# A nanobody against a BFD-like [2Fe-2S] binding domain protein

The target is a BFD-like [2Fe-2S] binding domain-containing protein from Gammaproteobacteria, and the sequence used here may be a single domain of it. The nanobody (VHH) addresses a largely helical site where aliphatic side chains lie among polar and charged ones, many of them acidic. All structures and binding outcomes described here come from computational prediction, not from measurement.

Target sequence: MKPDCHTAMIQLIQQARDAFPFGVPEAELCGGKCIGCPKKLLELVDTELCDWETRLEHGEVPKLGDISRLGKLCRNVHRGLKRNGVV

Starting nanobody: QLQLVESGGGLVQPGGSLRLSCEASGNKILIHSMYWYRQAPGKQRELVAFIRFDGSTDYADSVKGRFTISRDNAKNTVYLQMNSLRPEDTAIYYCAKIMNGLGGRDEYWGKGTPVTVSS

Predicted complex (target, then binder):
């Protein structure tokens, strides 16, 4: 299945919001001593997700490179969360 | 400032049909999954159906085969076609956008449209 770039970006955003523990309280994410704190990783990805959601809501069509970059960010954040035991 | 406005509710006899509409205001394209929930008097709010931007859908077991959710992205509107209505379907029906965000669930709810199924 090969969705167009608009649909593919929406799907990637949905997958990210479903997969990441945005709703977990900060105290459960980090005991106050994390370097590369899970909260900061979630803030990083949420900022990018919110930016793309706004652009898509106003009709912007992403390029294939945009999808690749967001995908890489999501994979990197997931890896960092996994190393911290959050996922 | 997303606003969701439901319409189409009313009184209908058992076996009848209604079509609910949920229109988004604010001149924004609905890109997220959209949900219909319902709440009967004295009961907890329950999921009825949801639809993703690509048109894929899911339904509560109690309404499968009777209800159809759809979306018209050009009109920024989500519909719930309710067929073969039963008295148990009596509830206030809510349209919602629900997603995970920083600080927990981000929920945007309409005010609801009442549906009564009775003789």
């Amino acid at each position: 299945m090969k969705p167009d770039c608009h649909t593919a970006m929406i799907q990637l955003i949905q997958q990210a919001r479903d997969a990441f523990p945005f709703g977990v309280p900060e105290a459960e994410l980090c005991g106050g001593k994390c370097i590369g704190c899970p909260k900061k990783l979630l803030e990083l990805v949420d900022t990018e997700l919110c930016d793309w959601e706004t652009r898509l809501e106003h009709g912007e069509v992403p390029k294939l490179g945009d999808i690749s970059r967001l995908g890489k960010l999501c994979r990197n954040v997931h890896r960092g969360l996994k190393r911290n035991g959050v996922v | 400032q997303l606003q969701l406005v439901e319409s189409g509710g009313g009184l209908v006899q058992p076996g009848g049909s209604l079509r609910l509409s949920c229109e988004a205001s604010g001149n924004k394209i609905l890109i997220h999954s959209m949900y219909w929930y319902r709440q009967a008097p004295g009961k907890q709010r329950e999921l009825v159906a949801f639809i993703r931007f690509d048109g894929s859908t899911d339904y509560a077991d109690s309404v499968k085969g009777r209800f159809t959710i759809s979306r018209d992205n050009a009109k920024n509107t989500v519909y719930l076609q309710m067929n073969s209505l039963r008295p148990e379907d009596t509830a206030i029906y809510y349209c919602a956008k629900i997603m995970n965000g920083l600080g927990g669930r981000d929920e945007y709810w309409g005010k609801g449209t009442p549906v009564t199924v009775s003789s």

Numbering is sequential along each chain and follows no antibody scheme. At the start, the nanobody's CDR1 loop meets target Ile10, Gln14, Glu53, Leu56 and Glu57. CDR2 rests against target Ile10 and Gln14, while CDR3 reaches target Arg17, Leu42, Glu43 and Asp46. Each mutant is built on, and compared with, the best design so far, called the current lead.

## CDR1 and the helix bearing Glu53 and Glu57

The first mutant changes nanobody His32 to Tyr and Ser33 to Asn, and predicted binding is much stronger. His32 lies against target Glu53 and hydrogen bonds to it, whereas Tyr32 contacts both Glu53 and Glu57 and directs its hydrogen bond to Glu57. Asn33 keeps the bond that serine makes to target Gln14. In CDR3, Asn100 gains packing against target Arg17, and Gly103 gains a main-chain hydrogen bond with target Phe22. The longer tyrosine may span the two glutamates better, although the contributions of the two mutations cannot be separated. Both are carried forward.

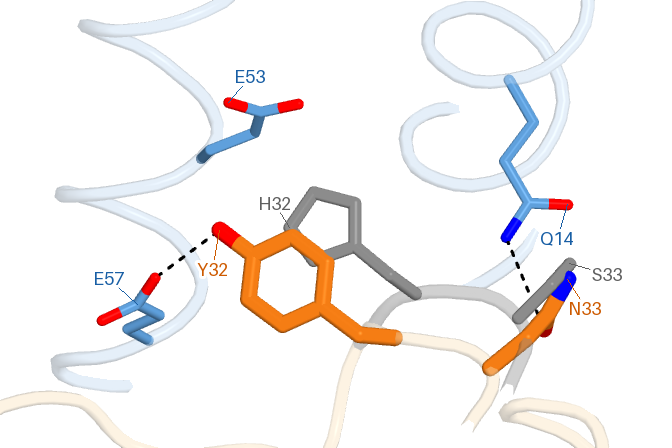
His32 to Tyr and Ser33 to Asn beside target Gln14, Glu53 and Glu57, with old side chains in gray, new ones in orange and target residues in blue. Dashes in these pictures mark polar contacts in a single prediction; a bond that most other predictions lack is treated as absent in the text.

Changing nanobody Ile31 to Phe is strongly disfavored by the calculation. Isoleucine sits among target Ile10, Glu53, Leu56 and Glu57, where two aliphatic residues and the carbon stems of the glutamates offer a nonpolar surface. With phenylalanine, the nanobody cannot be placed reliably. The rigid ring may fit this space poorly, and Ile31 stays.

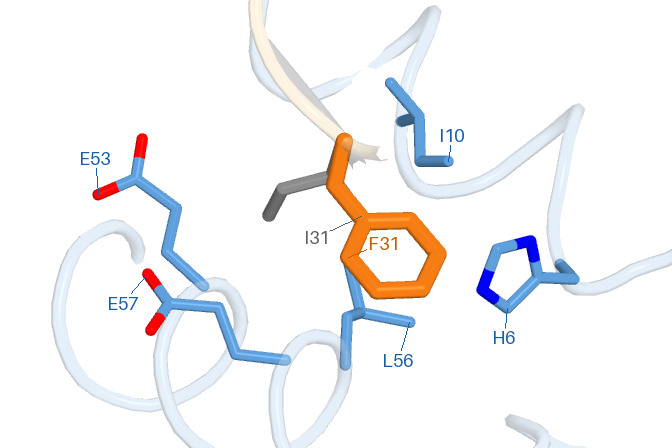
Ile31 to Phe, overlaid on the earlier design's pose, with target His6, Ile10, Glu53, Leu56 and Glu57.

The CDR1 pair Lys28 to Ser and Leu30 to Ser is predicted to improve binding. Lys28 touches target Glu57 and shares a backbone hydrogen bond with it, while Ser28 keeps only the packing. Leu30 also leans on Glu57, but Ser30 has no consistent partner. The Asn100 packing and Gly103 bond acquired earlier disappear too. These losses do not explain the improvement, but the mutant becomes the current lead.

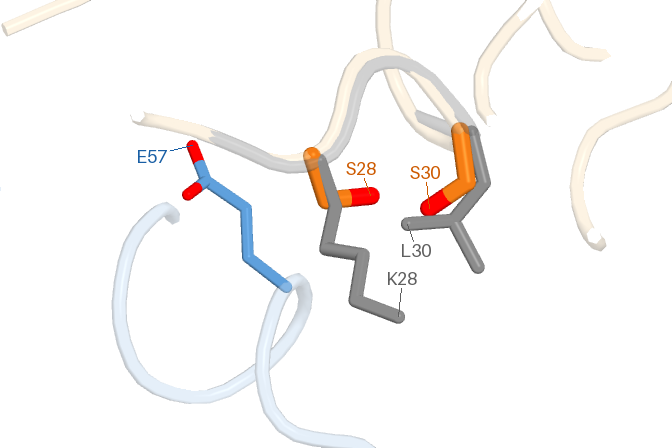
Lys28 to Ser and Leu30 to Ser near target Glu57.

With nanobody Ile31 changed to Leu, the design is far inferior by the score and is set aside. Isoleucine's contacts with target Ile10, Glu53, Leu56 and Glu57 give way to an uncertain binding mode. Leucine matches isoleucine in volume and is similarly hydrophobic, but branches one carbon farther from the backbone. This suggests that the position depends on shape as well as nonpolar character.

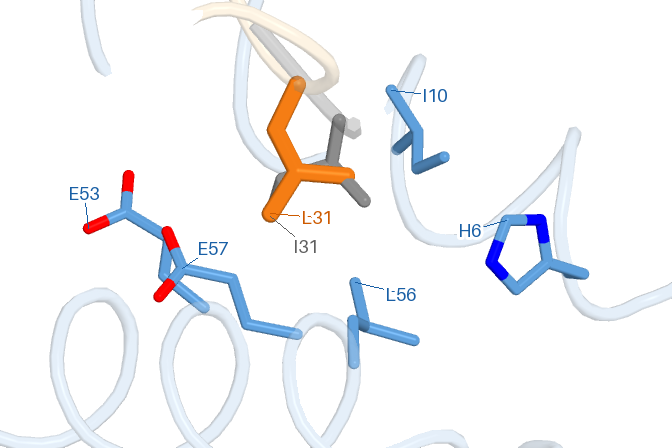
Ile31 to Leu among target His6, Ile10, Glu53, Leu56 and Glu57.

## CDR3, CDR2 and the surface around Arg17

In CDR3, Leu102 to His is predicted to impair binding severely. Leucine lies across target Phe22, Leu42, Glu43 and Asp46. Histidine gives up that packing and instead hydrogen bonds to Asp46, partly through the backbone. The polar bonds apparently fail to repay the loss of nonpolar contact, and the current lead keeps leucine.

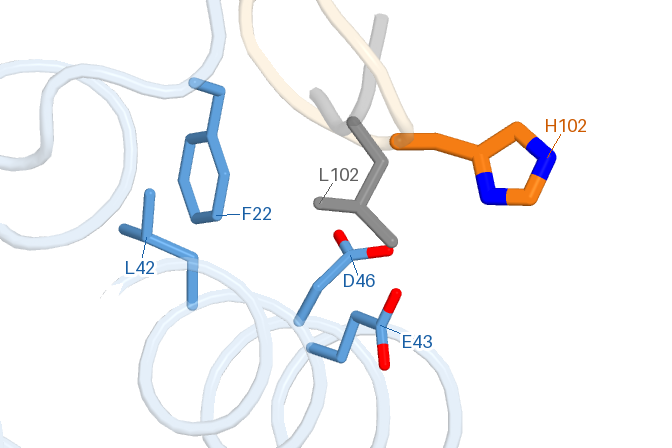
Leu102 to His with target Phe22, Leu42, Glu43 and Asp46.

Combining Tyr32 to Ile in CDR1 with Asn100 to Pro in CDR3 makes predicted binding much weaker. In the current lead, Tyr32 spans target Glu53 and Glu57, and Asn100 holds target Arg17 through hydrogen bonds involving the backbone of each residue. The mutant has no dependable placement. Isoleucine lacks the tyrosine hydroxyl, and proline has neither a backbone NH nor a side-chain amide, so either could be responsible. Neither is kept.

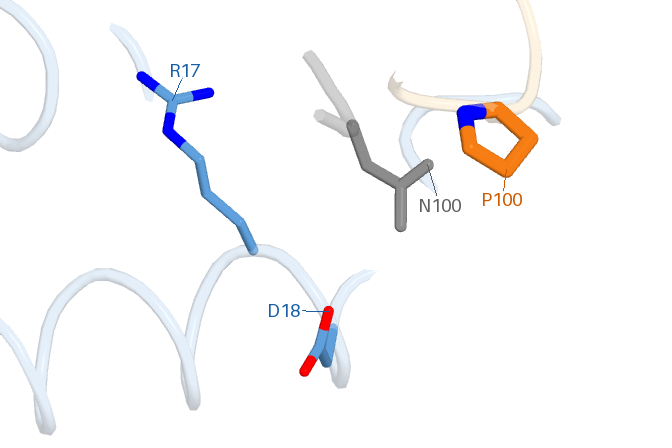
Asn100 to Pro, superimposed on the earlier design's pose, beside target Arg17 and Asp18.

The calculation heavily disfavors Phe53 to Val in CDR2 together with Met99 to Phe in CDR3. Phe53 covers target Thr7, Ile10, Gln11 and Gln14 along one helical face, and Met99 rests against target Arg17. No well-defined complex emerges for the mutant. Valine may be too short to cover the helix, or phenylalanine may adapt to the arginine less readily than flexible methionine does. The current lead stands.

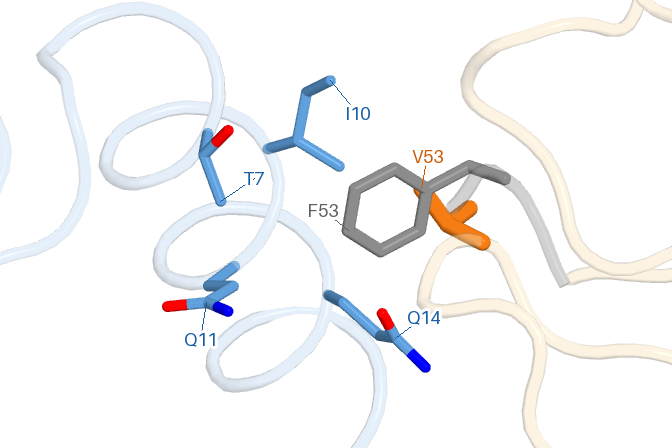
Phe53 to Val against target Thr7, Ile10, Gln11 and Gln14.

Two CDR3 mutations, Asn100 to Tyr and Gly104 to Gln, are jointly predicted to be very harmful. Asn100 is hydrogen bonded to target Arg17, while Gly104 only grazes the target loop at Phe22 and Gly23. The mutant's position is too uncertain to assign new contacts. Added bulk at either site could disturb the path of CDR3, and both mutations are dropped.

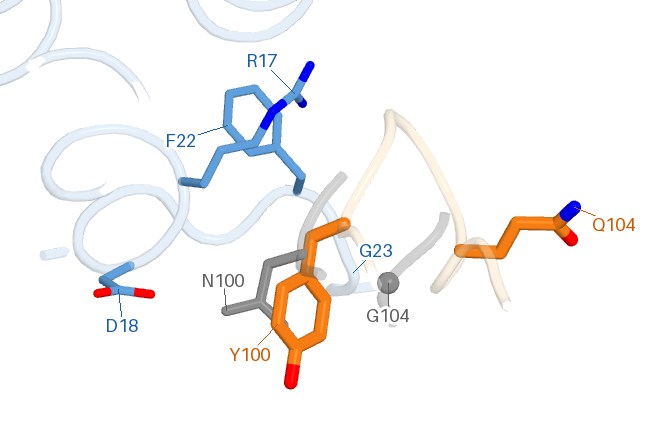
Asn100 to Tyr and Gly104 to Gln near target Arg17, Asp18, Phe22 and Gly23.

## The patches around Leu56 and Leu42

A mutant carrying Asn27 to Phe and Ile31 to His in CDR1 is far inferior by the score. Asn27 merely brushes target Glu57, whereas Ile31 is seated between target Ile10, Leu56 and the neighboring glutamates. The new residues cannot be located with confidence. A polar ring at position 31 is a plausible cause, given the single mutants there, but Phe27 may contribute. The current lead is unchanged.

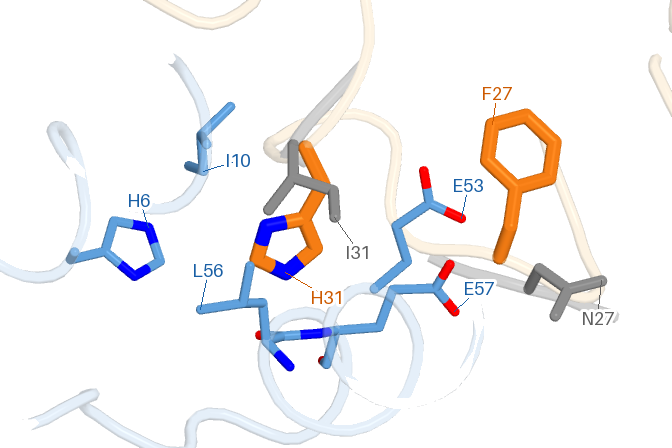
Ile31 to His and Asn27 to Phe, laid onto the earlier design's pose, with target His6, Ile10, Glu53, Leu56 and Glu57.

When nanobody Tyr32 returns to His and Leu102 changes to Tyr, predicted binding is much weaker. His32 retains a hydrogen bond to target Glu57 but loses the packing on Glu53 and Glu57. Tyr102 contacts target Lys39, Leu42, Glu43 and Asp46, with a hydrogen bond to Glu43 and a backbone bond to Asp46, yet no longer touches Phe22. The lost packing at either position may outweigh the added bonds, and the pair is not retained.

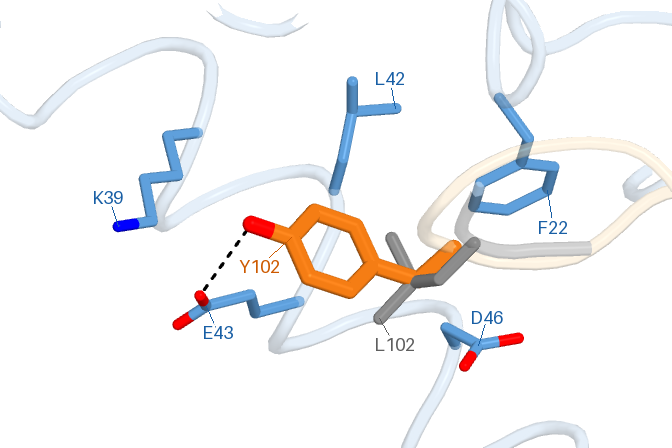
Leu102 to Tyr among target Phe22, Lys39, Leu42, Glu43 and Asp46.

Leu102 to Ile with Gly104 to Ala, both in CDR3, is disfavored by the calculation, though less severely. Ile102 reaches the same target residues as leucine: Phe22, Leu42, Glu43 and Asp46. Ala104 loses glycine's faint contact with target Phe22 and Gly23, and nanobody Asn27 gains a hydrogen bond to target Glu57. These modest shifts leave the cause unclear, although altered branching or a less flexible backbone could matter. Neither mutation goes forward.

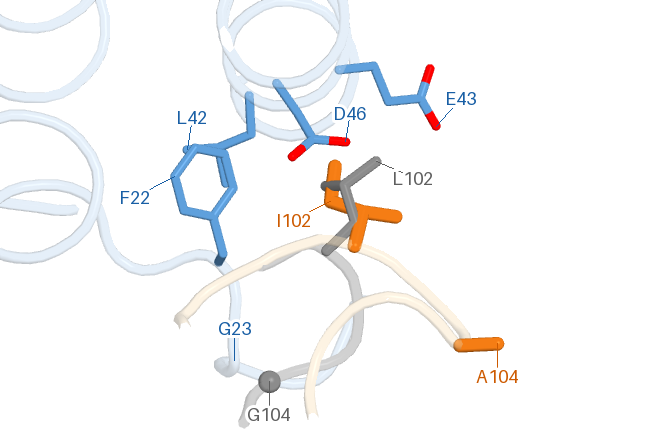
Leu102 to Ile and Gly104 to Ala with target Phe22, Gly23, Leu42, Glu43 and Asp46.

## CDR1 and CDR2 around Ile10

Ser28 to Tyr in CDR1, paired with Phe53 to Met in CDR2, is predicted to impair binding greatly. The small serine touches target Glu57, and the phenyl ring presents a broad face to target Thr7, Ile10, Gln11 and Gln14. The mutant yields no trustworthy binding geometry. Methionine may be a poor substitute for that flat surface, or tyrosine may crowd CDR1, and the current lead remains in place.

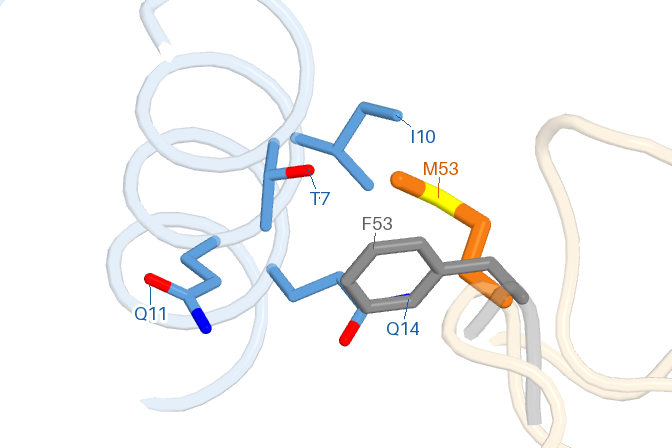
Phe53 to Met, overlaid on the earlier design's pose, against target Thr7, Ile10, Gln11 and Gln14.

Changing nanobody Ser28 to Arg and Ile31 to Tyr is predicted to be very harmful. Both original residues contact target Glu57, with Ile31 also meeting Ile10, Glu53 and Leu56, but the mutant's interface is unresolved. Arginine might be expected to suit an acidic neighbor, yet any such benefit is hidden here. Tyrosine may fit position 31 poorly, as phenylalanine seems to. The pair is discarded.

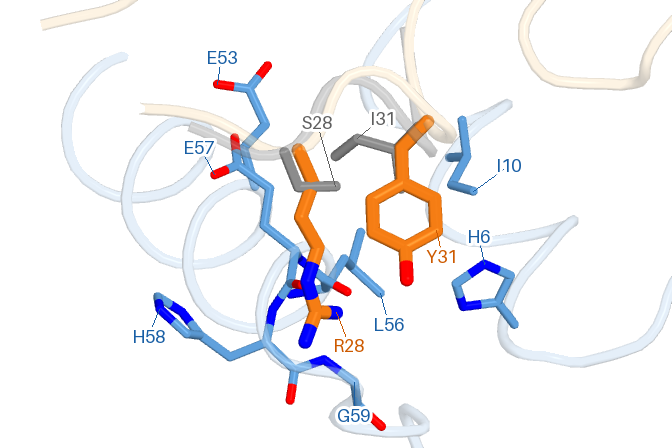
Ile31 to Tyr and Ser28 to Arg, placed on the earlier design's pose, with target residues including Ile10, Glu53, Leu56 and Glu57.

## CDR3 at the Phe22 loop, CDR1 at Glu57

The single CDR3 mutation Asp106 to His is superior by the score and joins the current lead. Neither side chain makes a lasting contact with the target, but nanobody Gly103 regains its main-chain hydrogen bond with target Phe22. The effect is therefore probably indirect. Histidine may shift the conformation of CDR3, or removing a negative charge may ease the approach to an acidic surface.

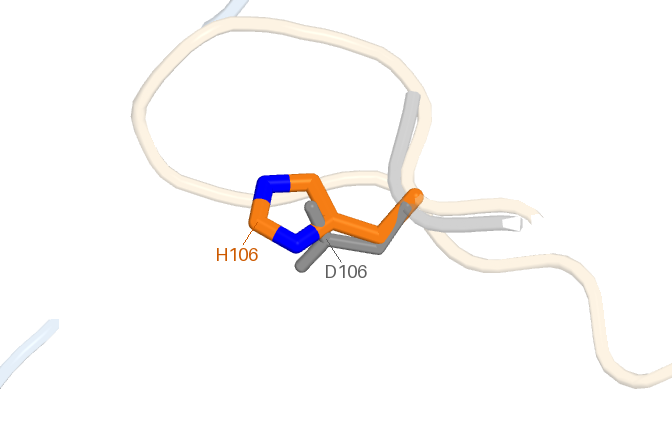
Asp106 to His, with no target residue close enough to be drawn.

With Ser28 changed back to Lys in CDR1 and Gly104 to Asn in CDR3, predicted binding is much weaker. Lys28 only skims target Glu57, against which serine packs. Gly104 in the current lead makes its own main-chain hydrogen bond with target Phe22, whereas Asn104 has no stable contact. The Gly103 bond to Phe22 and the packing of Leu102 on target Leu42 also vanish, although nanobody Asn27 gains a bond to Glu57. The pattern suggests a displaced CDR3, without excluding a role for lysine. Neither mutation is adopted.

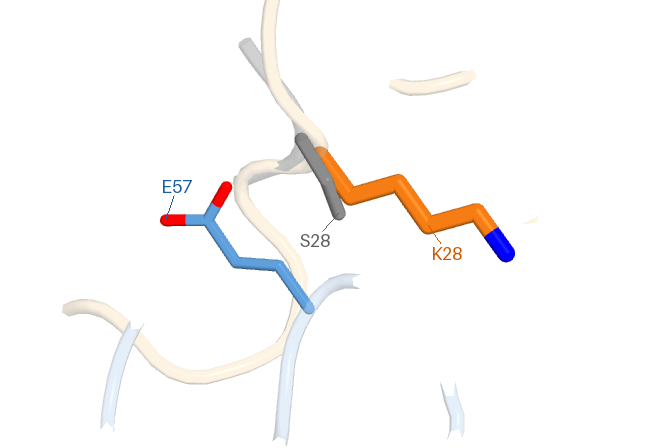
Ser28 to Lys beside target Glu57.

Ile31 to Arg in CDR1 with Gly101 to Val in CDR3 is strongly disfavored by the calculation. Ile31 occupies the patch around target Ile10 and Leu56, and Gly101 lightly touches target Arg17, Phe22 and Asp46. No reliable arrangement is found for the mutant. Arginine would bring a long, charged chain to a partly nonpolar seat, and valine could restrict the bend of CDR3. Both are left behind.

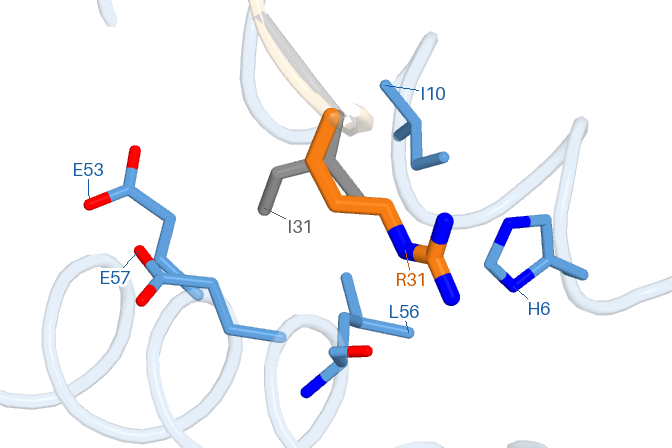
Ile31 to Arg, superimposed on the earlier design's pose, among target His6, Ile10, Glu53, Leu56 and Glu57.

## The interface as a whole

The best design of the series carries Lys28 to Ser, Leu30 to Ser, His32 to Tyr, Ser33 to Asn and Asp106 to His. It is far superior to the starting nanobody by the score, and its interface is predicted with confidence.

Final nanobody: QLQLVESGGGLVQPGGSLRLSCEASGNSISIYNMYWYRQAPGKQRELVAFIRFDGSTDYADSVKGRFTISRDNAKNTVYLQMNSLRPEDTAIYYCAKIMNGLGGRHEYWGKGTPVTVSS

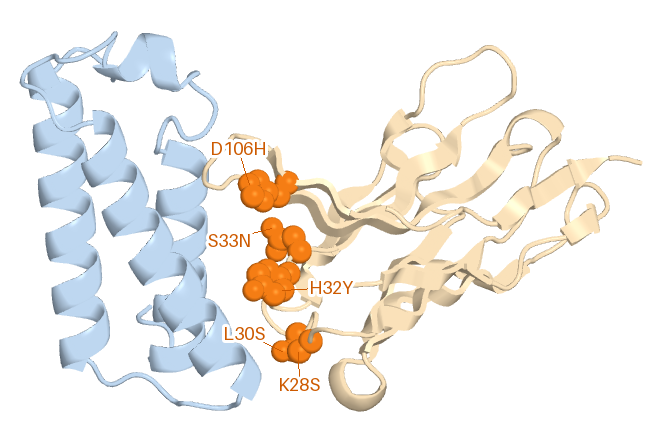
The whole final complex, with the target in pale blue, the nanobody in pale orange and the side chains that differ from the start as orange spheres.

In CDR1, the predictions favor isoleucine at position 31, against target Ile10, Glu53, Leu56 and Glu57. Even leucine is strongly disfavored there. They also favor Tyr32 with Asn33, which together supply an aromatic hydrogen bond donor across the glutamates and a polar partner for target Gln14. Small serines are preferred, as a pair, at positions 28 and 30.

In CDR2, the favored designs keep aromatic Phe53 on the helix bearing target Ile10. In CDR3, they keep flexible Met99 and hydrogen-bonding Asn100 at target Arg17. The evidence for these three comes only from paired mutations. Aliphatic Leu102 is preferred beside target Leu42, followed by Gly103 and Gly104, whose backbones bond to target Phe22. Histidine is favored over aspartate at position 106, despite making no steady contact.

The predictions argue against reshaping the side chain at position 31, exchanging leucine's packing at 102 for polar bonds and, more tentatively, adding side chains at the CDR3 glycines 101 and 104.